Q: The target has this sequence: MGTLDHLKCEACSVNAHRLSADEIASLMPDVPHWELIEDGTIQKLKRVFRTDNFIQSIALTNAIAEQAEKENHHPQLIVEYSSVTVIWWTHKIHGLHKNDFIMAYHTSTLYANMAG
The starting nanobody has this one: QVQLQESGGGLVQPGGSLRLSCIASGRTDSIANMGWFRQVPGKERTFVSGINLEADITYYVNSVKGRFTISRDRAKNTVYLQMNSLKPEDTAVYYCAAGPILIEPAYWGQGTQVTVSS

Folding the sequences together gives this model.
């Protein structure tokens, strides 16, 4: 049985594999509610997490930061009084890597545990 | 353990339709995602379509969008793949896959052959 806790980011170099459109489609089922966006030519995963107040927004941000440091892969975060926008992509390859999906998955799990 | 049983494959002419079924049985409480992959001899299995069972969100590779529809019947623990406007390049063995995530499917079916030819 594949457990979600075993999903770990891989070390990523400038030669790491950038996902194709079909590969992205194969991974999107694992990250429901995340939006595939294009910022210029760079594909990214974006999700806006609604929160009840700014303290909750900061708490979610801190949880994401802890996971990002653990996995050595870091997102763009936009923290507002009732939301946190999280954007994952891999800068070195100018697009999406499997790591971005792993991190988006973990981010959703962190939010579900806090909101629950 | 979860067991997946596919059915519905067969021989069909170009432009035709088939409906694949995948019944999940056993301890299905850990299944959050189900989907379909296909394999041409000598090549790796490739993703075709998936559904997140919690969110009821469906996904497709570009080559099948508008032609294939994935759906599910919660009462029967069954996922379907309706394949319309079939093309010879859709010829493959189709596998049902399931698990907590589809990035690493935990369970696979035995496969069902789909052949599209004149």
């Amino acid at each position: 049985m594949g457990t979600l806790d075993h999903l770990k980011c891989e070390a990523c170099s400038v030669n790491a594999h950038r996902l194709s459109a079909d590969e992205i489609a194969s991974l999107m089922p694992d990250v429901p509610h995340w939006e595939l966006i294009e910022d210029g030519t760079i594909q990214k995963l974006k999700r806006v997490f609604r929160t009840d107040n700014f303290i909750q927004s900061i708490a979610l941000t801190n949880a994401i930061a802890e996971q990002a440091e653990k996995e050595n892969h870091h997102p763009q975060l936009i923290v507002e009084y009732s939301s946190v926008t999280v954007i994952w992509w891999t800068h070195k390859i100018h697009g999406l890597h499997k790591n971005d999906f792993i991190m988006a998955y973990h981010t959703s799990t962190l939010y579900a545990n806090m909101a629950g | 353990q979860v067991q997946l049983q596919e059915s519905g494959g067969g021989l069909v002419q170009p432009g035709g339709s088939l409906r694949l079924s995948c019944i999940a049985s056993g301890r299905t409480d850990s299944i959050a995602n189900m989907g379909w992959f296909r394999q041409v001899p000598g090549k790796e299995r490739t993703f075709v379509s998936g559904i997140n069972l919690e969110a009821d969100i469906t996904y497709y590779v570009n080559s099948v969008k508008g032609r294939f529809t994935i759906s599910r019947d919660r009462a029967k623990n069954t996922v379907y793949l309706q394949m319309n406007s079939l093309k010879p390049e859709d010829t493959a063995v189709y596998y049902c896959a399931a698990g907590p995530i589809l990035i690493e499917p935990a369970y696979w079916g035995q496969g069902t052959q789909v052949t599209v030819s004149s």
What is the target, and where does the nanobody sit?

A: It is a putative bacterial pterin-4-alpha-carbinolamine dehydratase. The site centers on its Asp22 to Asp30 helix and the loop that follows, with Leu4, Leu7 and Lys98 nearby. Residues are numbered sequentially along each chain, without an antibody scheme. All structures and binding effects here are computed; none has been measured.

Q: Each step swaps a nanobody residue in the reference, the best design so far. What does I103P do in CDR3?

A: It is predicted to destabilize the complex. Ile103 rests against the target's Leu27 and Lys98, and its backbone hydrogen-bonds to Asp30. The variant has no reliable pose, but proline's rigid ring and missing amide hydrogen could disrupt that arrangement.

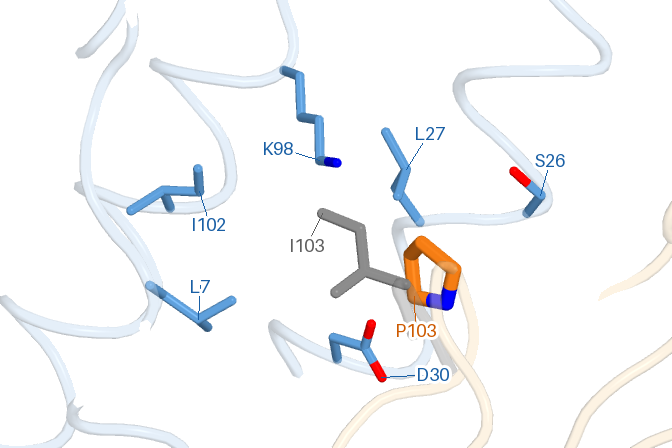
I103P, overlaid on the earlier pose near Leu27, Asp30 and Lys98, with the old side chain gray, the new one orange and target residues blue. Dashes in these pictures mark polar contacts in a single prediction; the text follows the consensus of the predictions, so the two can differ.

Q: And I103V?

A: Predicted stability is about the same, so Ile103 stays. Valine keeps a branched, nonpolar side chain and an ordinary backbone, which may suffice, though its pose is uncertain.

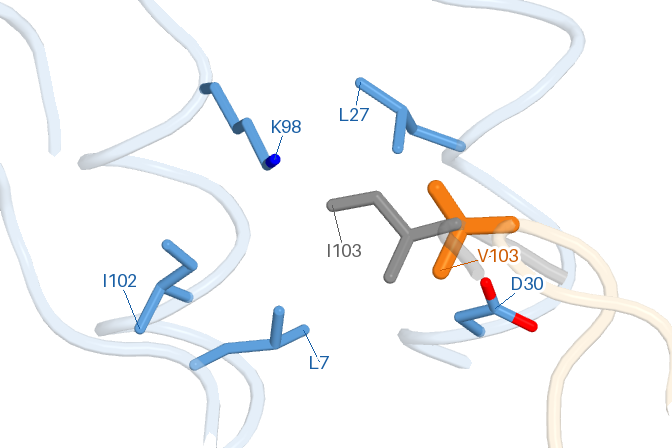
I103V near the target's Leu27, Asp30 and Lys98.

Q: What about N33D in CDR1?

A: This swap is predicted to destabilize the complex. Asn33 lies against the target's Pro29. The variant cannot be placed with confidence, but a negative charge plausibly suits neither that nonpolar ring nor the neighboring Asp30.

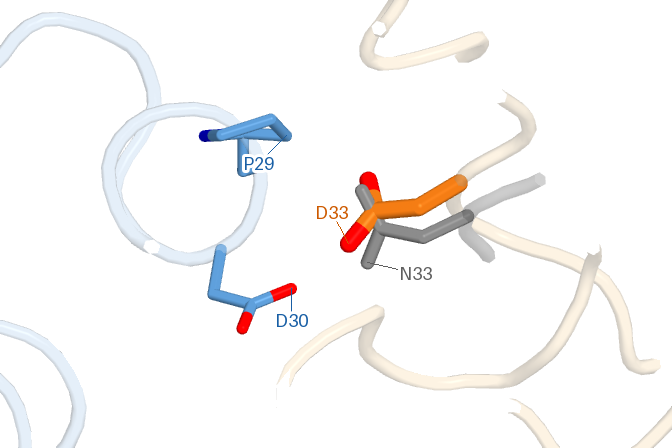
N33D beside the target's Pro29 and Asp30.

Q: How does I101K fare in CDR3?

A: Destabilization is predicted. Ile101 touches the target's Leu4, Leu7 and Asp30. Lysine might pair with the aspartate, but would also bring charge against two leucines. That cost is an inference, since no dependable pose emerges.

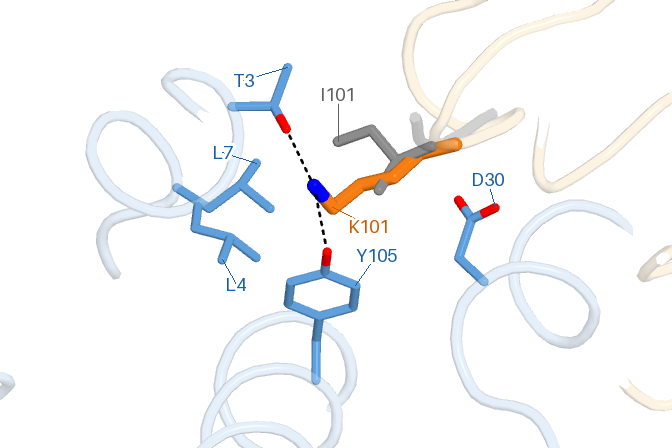
I101K among the target's Leu4, Leu7 and Asp30.

Q: What happens with Y59D in CDR2?

A: The complex is predicted to be destabilized. Tyr59 covers the target's Met28 and Pro29 and hydrogen-bonds to the Met28 backbone. The new pose is unresolved, but a short, charged aspartate probably cannot fill either role.

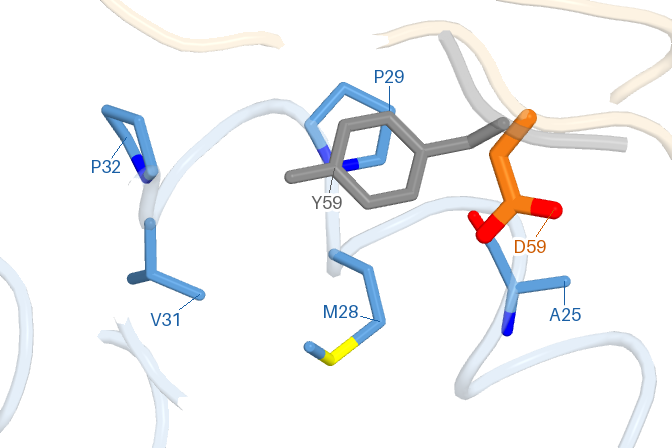
Y59D near the target's Met28 and Pro29.

Q: And G50S, also in CDR2?

A: It is predicted to destabilize the complex. Gly50 has no consistent contact with the target and the variant has no trustworthy pose, so contacts do not explain this. There may be little room for a side chain.

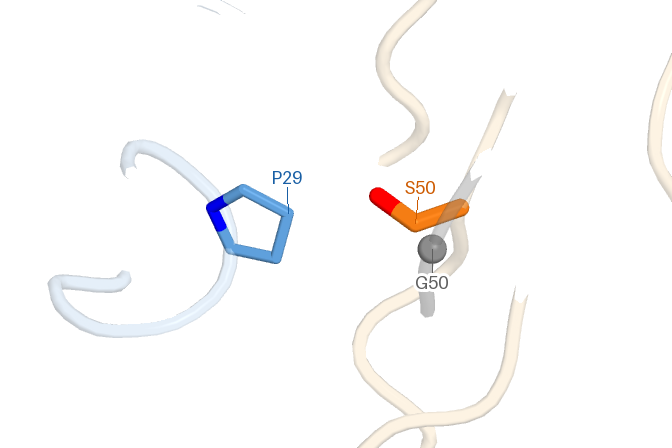
G50S near the target's Pro29.

Q: What does L102F do in CDR3?

A: It is predicted to stabilize the complex greatly, and becomes the reference. Like leucine, Phe102 sits against the target's Pro29 and makes a backbone hydrogen bond to Asp30. Aromatic faces stack well on proline, which may explain the gain. Elsewhere, the nanobody's Ala55 now meets Pro32, while its Asn62 loses a backbone hydrogen bond to Asp22.

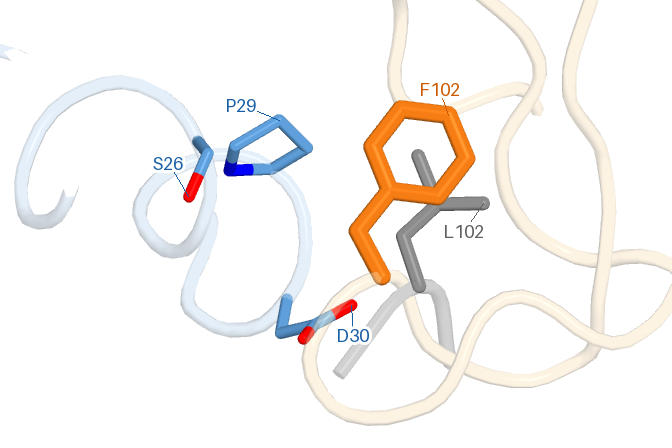
L102F beside the target's Ser26, Pro29 and Asp30.

Q: What about F102Y?

A: Tyrosine is predicted to destabilize the complex, so Phe102 stays. The contacts with the target's Pro29 and Asp30 persist, leaving the loss unexplained. Perhaps the added hydroxyl is crowded or lacks a partner.

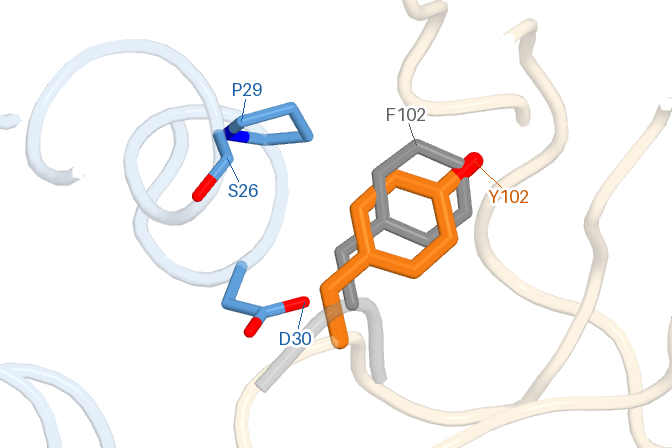
F102Y beside the target's Ser26, Pro29 and Asp30.

Q: How does E104L fare in CDR3?

A: It is predicted to stabilize the complex and is carried forward. Glu104 hydrogen-bonds to the target's His6 in the starting design, but only grazes it in the reference. Leu104 instead nestles against Leu7, and the nanobody's Ile103 gains contact with the target's Ile102. Nonpolar packing seems worth more here than a marginal polar contact.

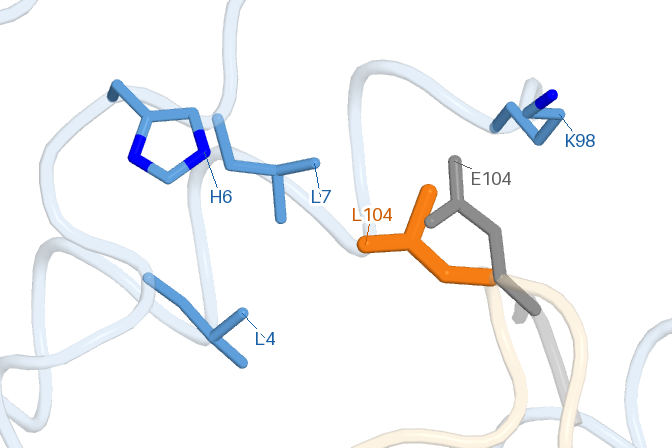
E104L near the target's Leu4, His6 and Leu7.

Q: And A55N in CDR2?

A: A large destabilization of the complex is predicted. Ala55 rests on the target's Pro32. Asparagine may be too bulky or polar for that spot, although the variant's placement is too uncertain to tell.

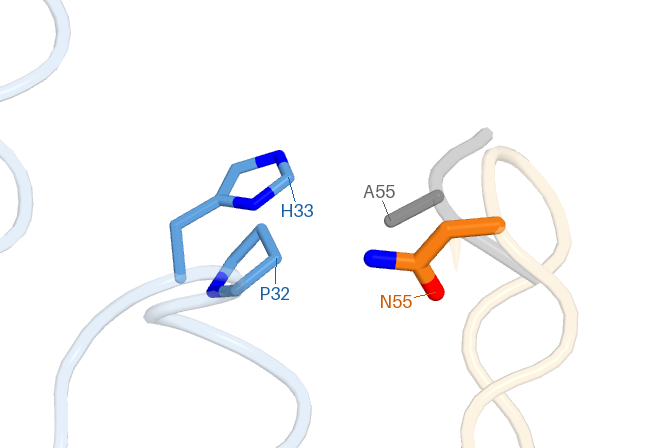
A55N near the target's Pro32 and His33.

Q: What happens with N33V?

A: Valine is predicted to stabilize the complex greatly, giving a new reference. By this step, Asn33 both touches the target's Pro29 and hydrogen-bonds to Asp30. Val33 gives up the bond but keeps the Pro29 contact, and the nanobody's framework Phe47 now reaches that proline too. A compact, nonpolar neighbor apparently suits the ring better.

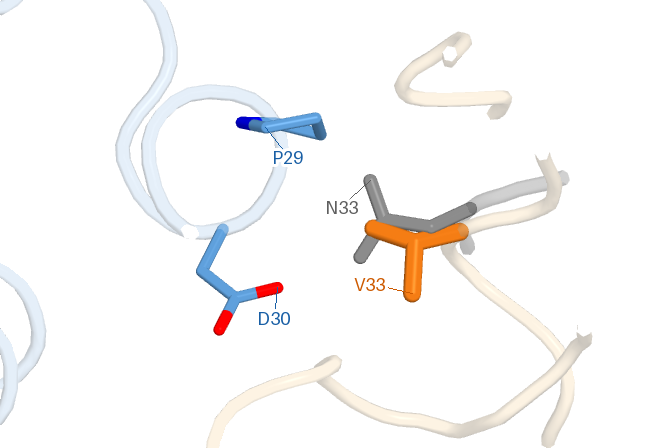
N33V beside the target's Pro29 and Asp30.

Q: What does F102L do in this background?

A: Restoring leucine is predicted to destabilize the complex sharply. It keeps the contacts with the target's Pro29 and Asp30, but the nanobody's Phe37 loses touch with Ser26, and its Ile103 with the target's Ile102. This suggests that Phe102, which stays, also helps seat the surrounding residues.

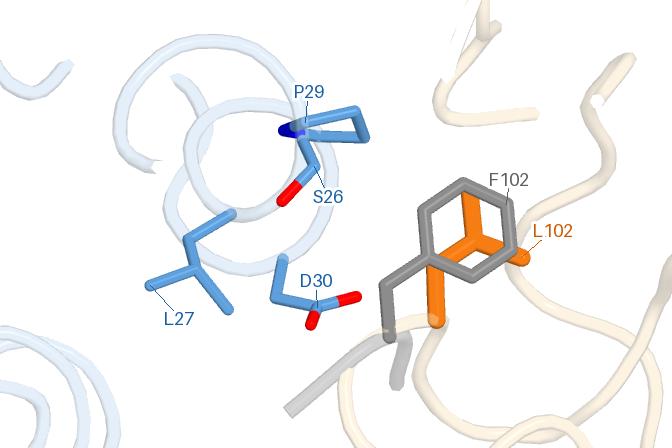
F102L near the target's Ser26, Leu27, Pro29 and Asp30.

Q: What about I57T in CDR2?

A: Predicted stability hardly changes, and the reference stands. Ile57 lies against the target's Pro32 and His33, whereas the smaller threonine only brushes them. That packing seems to contribute little.

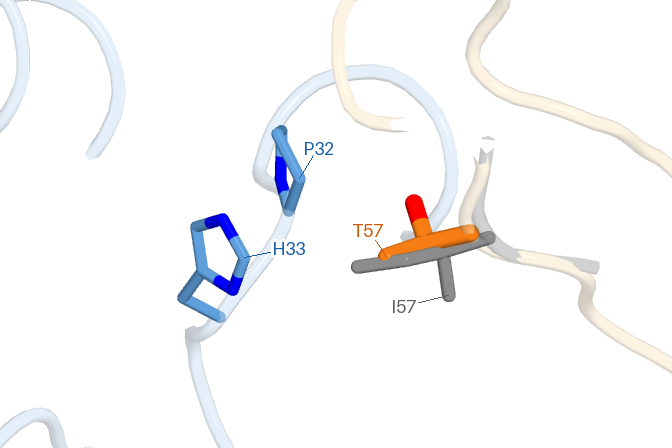
I57T near the target's Pro32 and His33.

Q: And V33L?

A: It is predicted to destabilize the complex. Val33 contacts the target's Pro29, while leucine extends to Asp30 as well. The longer side chain may crowd the site or shield the aspartate from water, so added contact need not help.

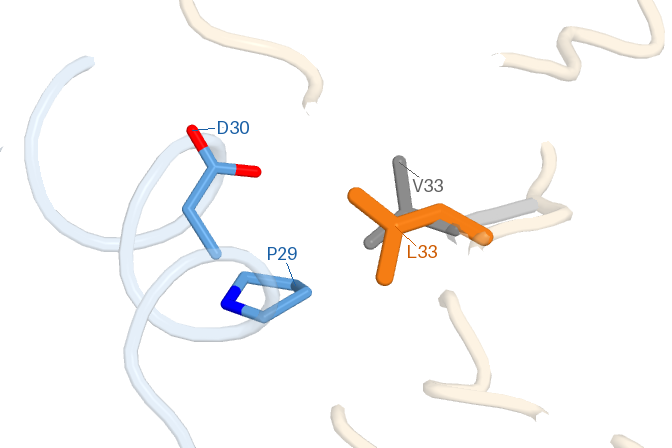
V33L beside the target's Pro29 and Asp30.

Q: How does I57L fare?

A: The complex is predicted to be about as stable as before, and Ile57 stays. Leucine keeps both contacts, with the target's Pro32 and His33. Together with the threonine result, this suggests a tolerant position.

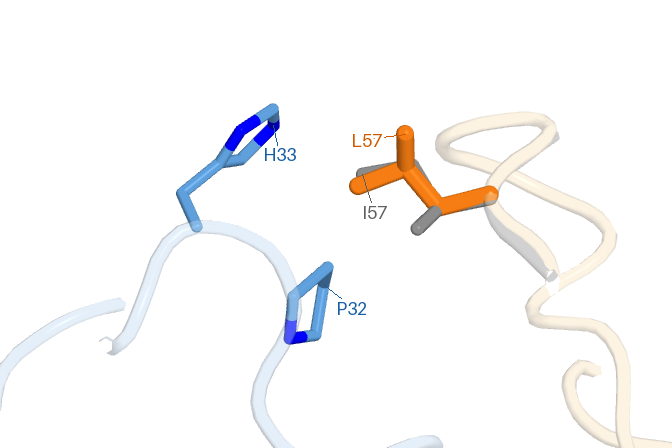
I57L near the target's Pro32 and His33.

Q: What does L104F do?

A: Phenylalanine is predicted to destabilize the complex. It touches the target's Leu7 as leucine does, but the nanobody's Ile57 loses contact with Pro32. Since position 57 seems tolerant, that loss alone is an unlikely cause; the larger ring may shift how the nanobody sits.

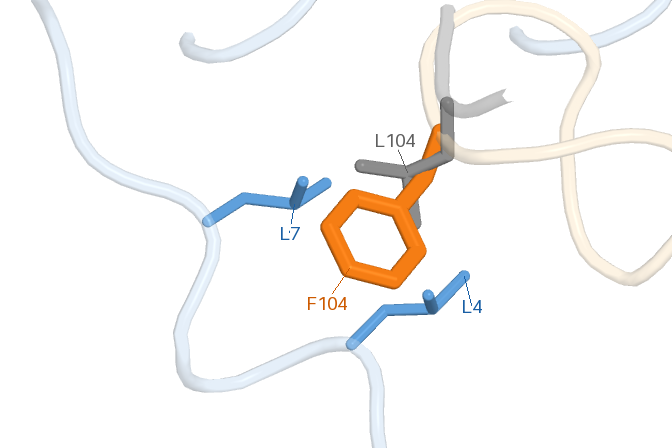
L104F near the target's Leu4 and Leu7.

Q: Which design is best overall?

A: The one carrying N33V+L102F+E104L, which has a confidently modelled interface and is predicted to form a far more stable complex than the start.
Its sequence is: QVQLQESGGGLVQPGGSLRLSCIASGRTDSIAVMGWFRQVPGKERTFVSGINLEADITYYVNSVKGRFTISRDRAKNTVYLQMNSLKPEDTAVYYCAAGPIFILPAYWGQGTQVTVSS

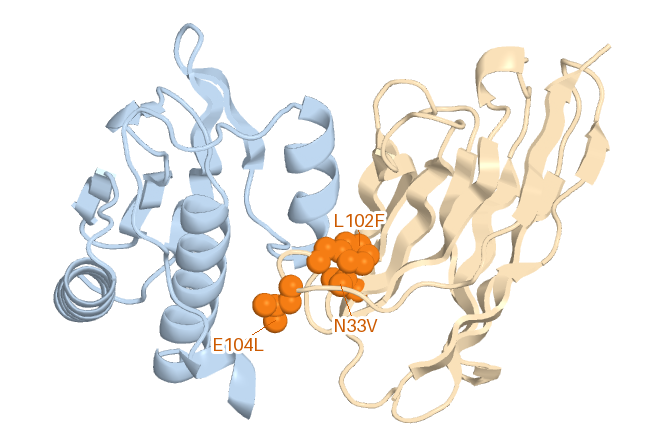
The final complex, with the target pale blue, the nanobody pale orange and the side chains that differ from the start as orange spheres.

Q: What does this target want from a binder?

A: The predictions favor a close, largely nonpolar fit around the target's Pro29, supplied by a compact Val33, an aromatic Phe102, Tyr59 and Phe47. In CDR3, they favor backbone hydrogen bonds from positions 102 and 103 to the target's Asp30, with aliphatic side chains alongside: Ile101 against Leu4, Ile103 against Leu27, and Leu104 against Leu7. Valine may also serve at 103. In CDR2, they favor keeping the small Gly50 and Ala55, while position 57 accepts isoleucine, leucine or threonine.

They disfavor aspartate at 33 or 59, lysine at 101, proline at 103, serine at 50 and asparagine at 55, though those variants' poses are uncertain. They also disfavor overshooting the best size, as with leucine at 33, tyrosine at 102 or phenylalanine at 104.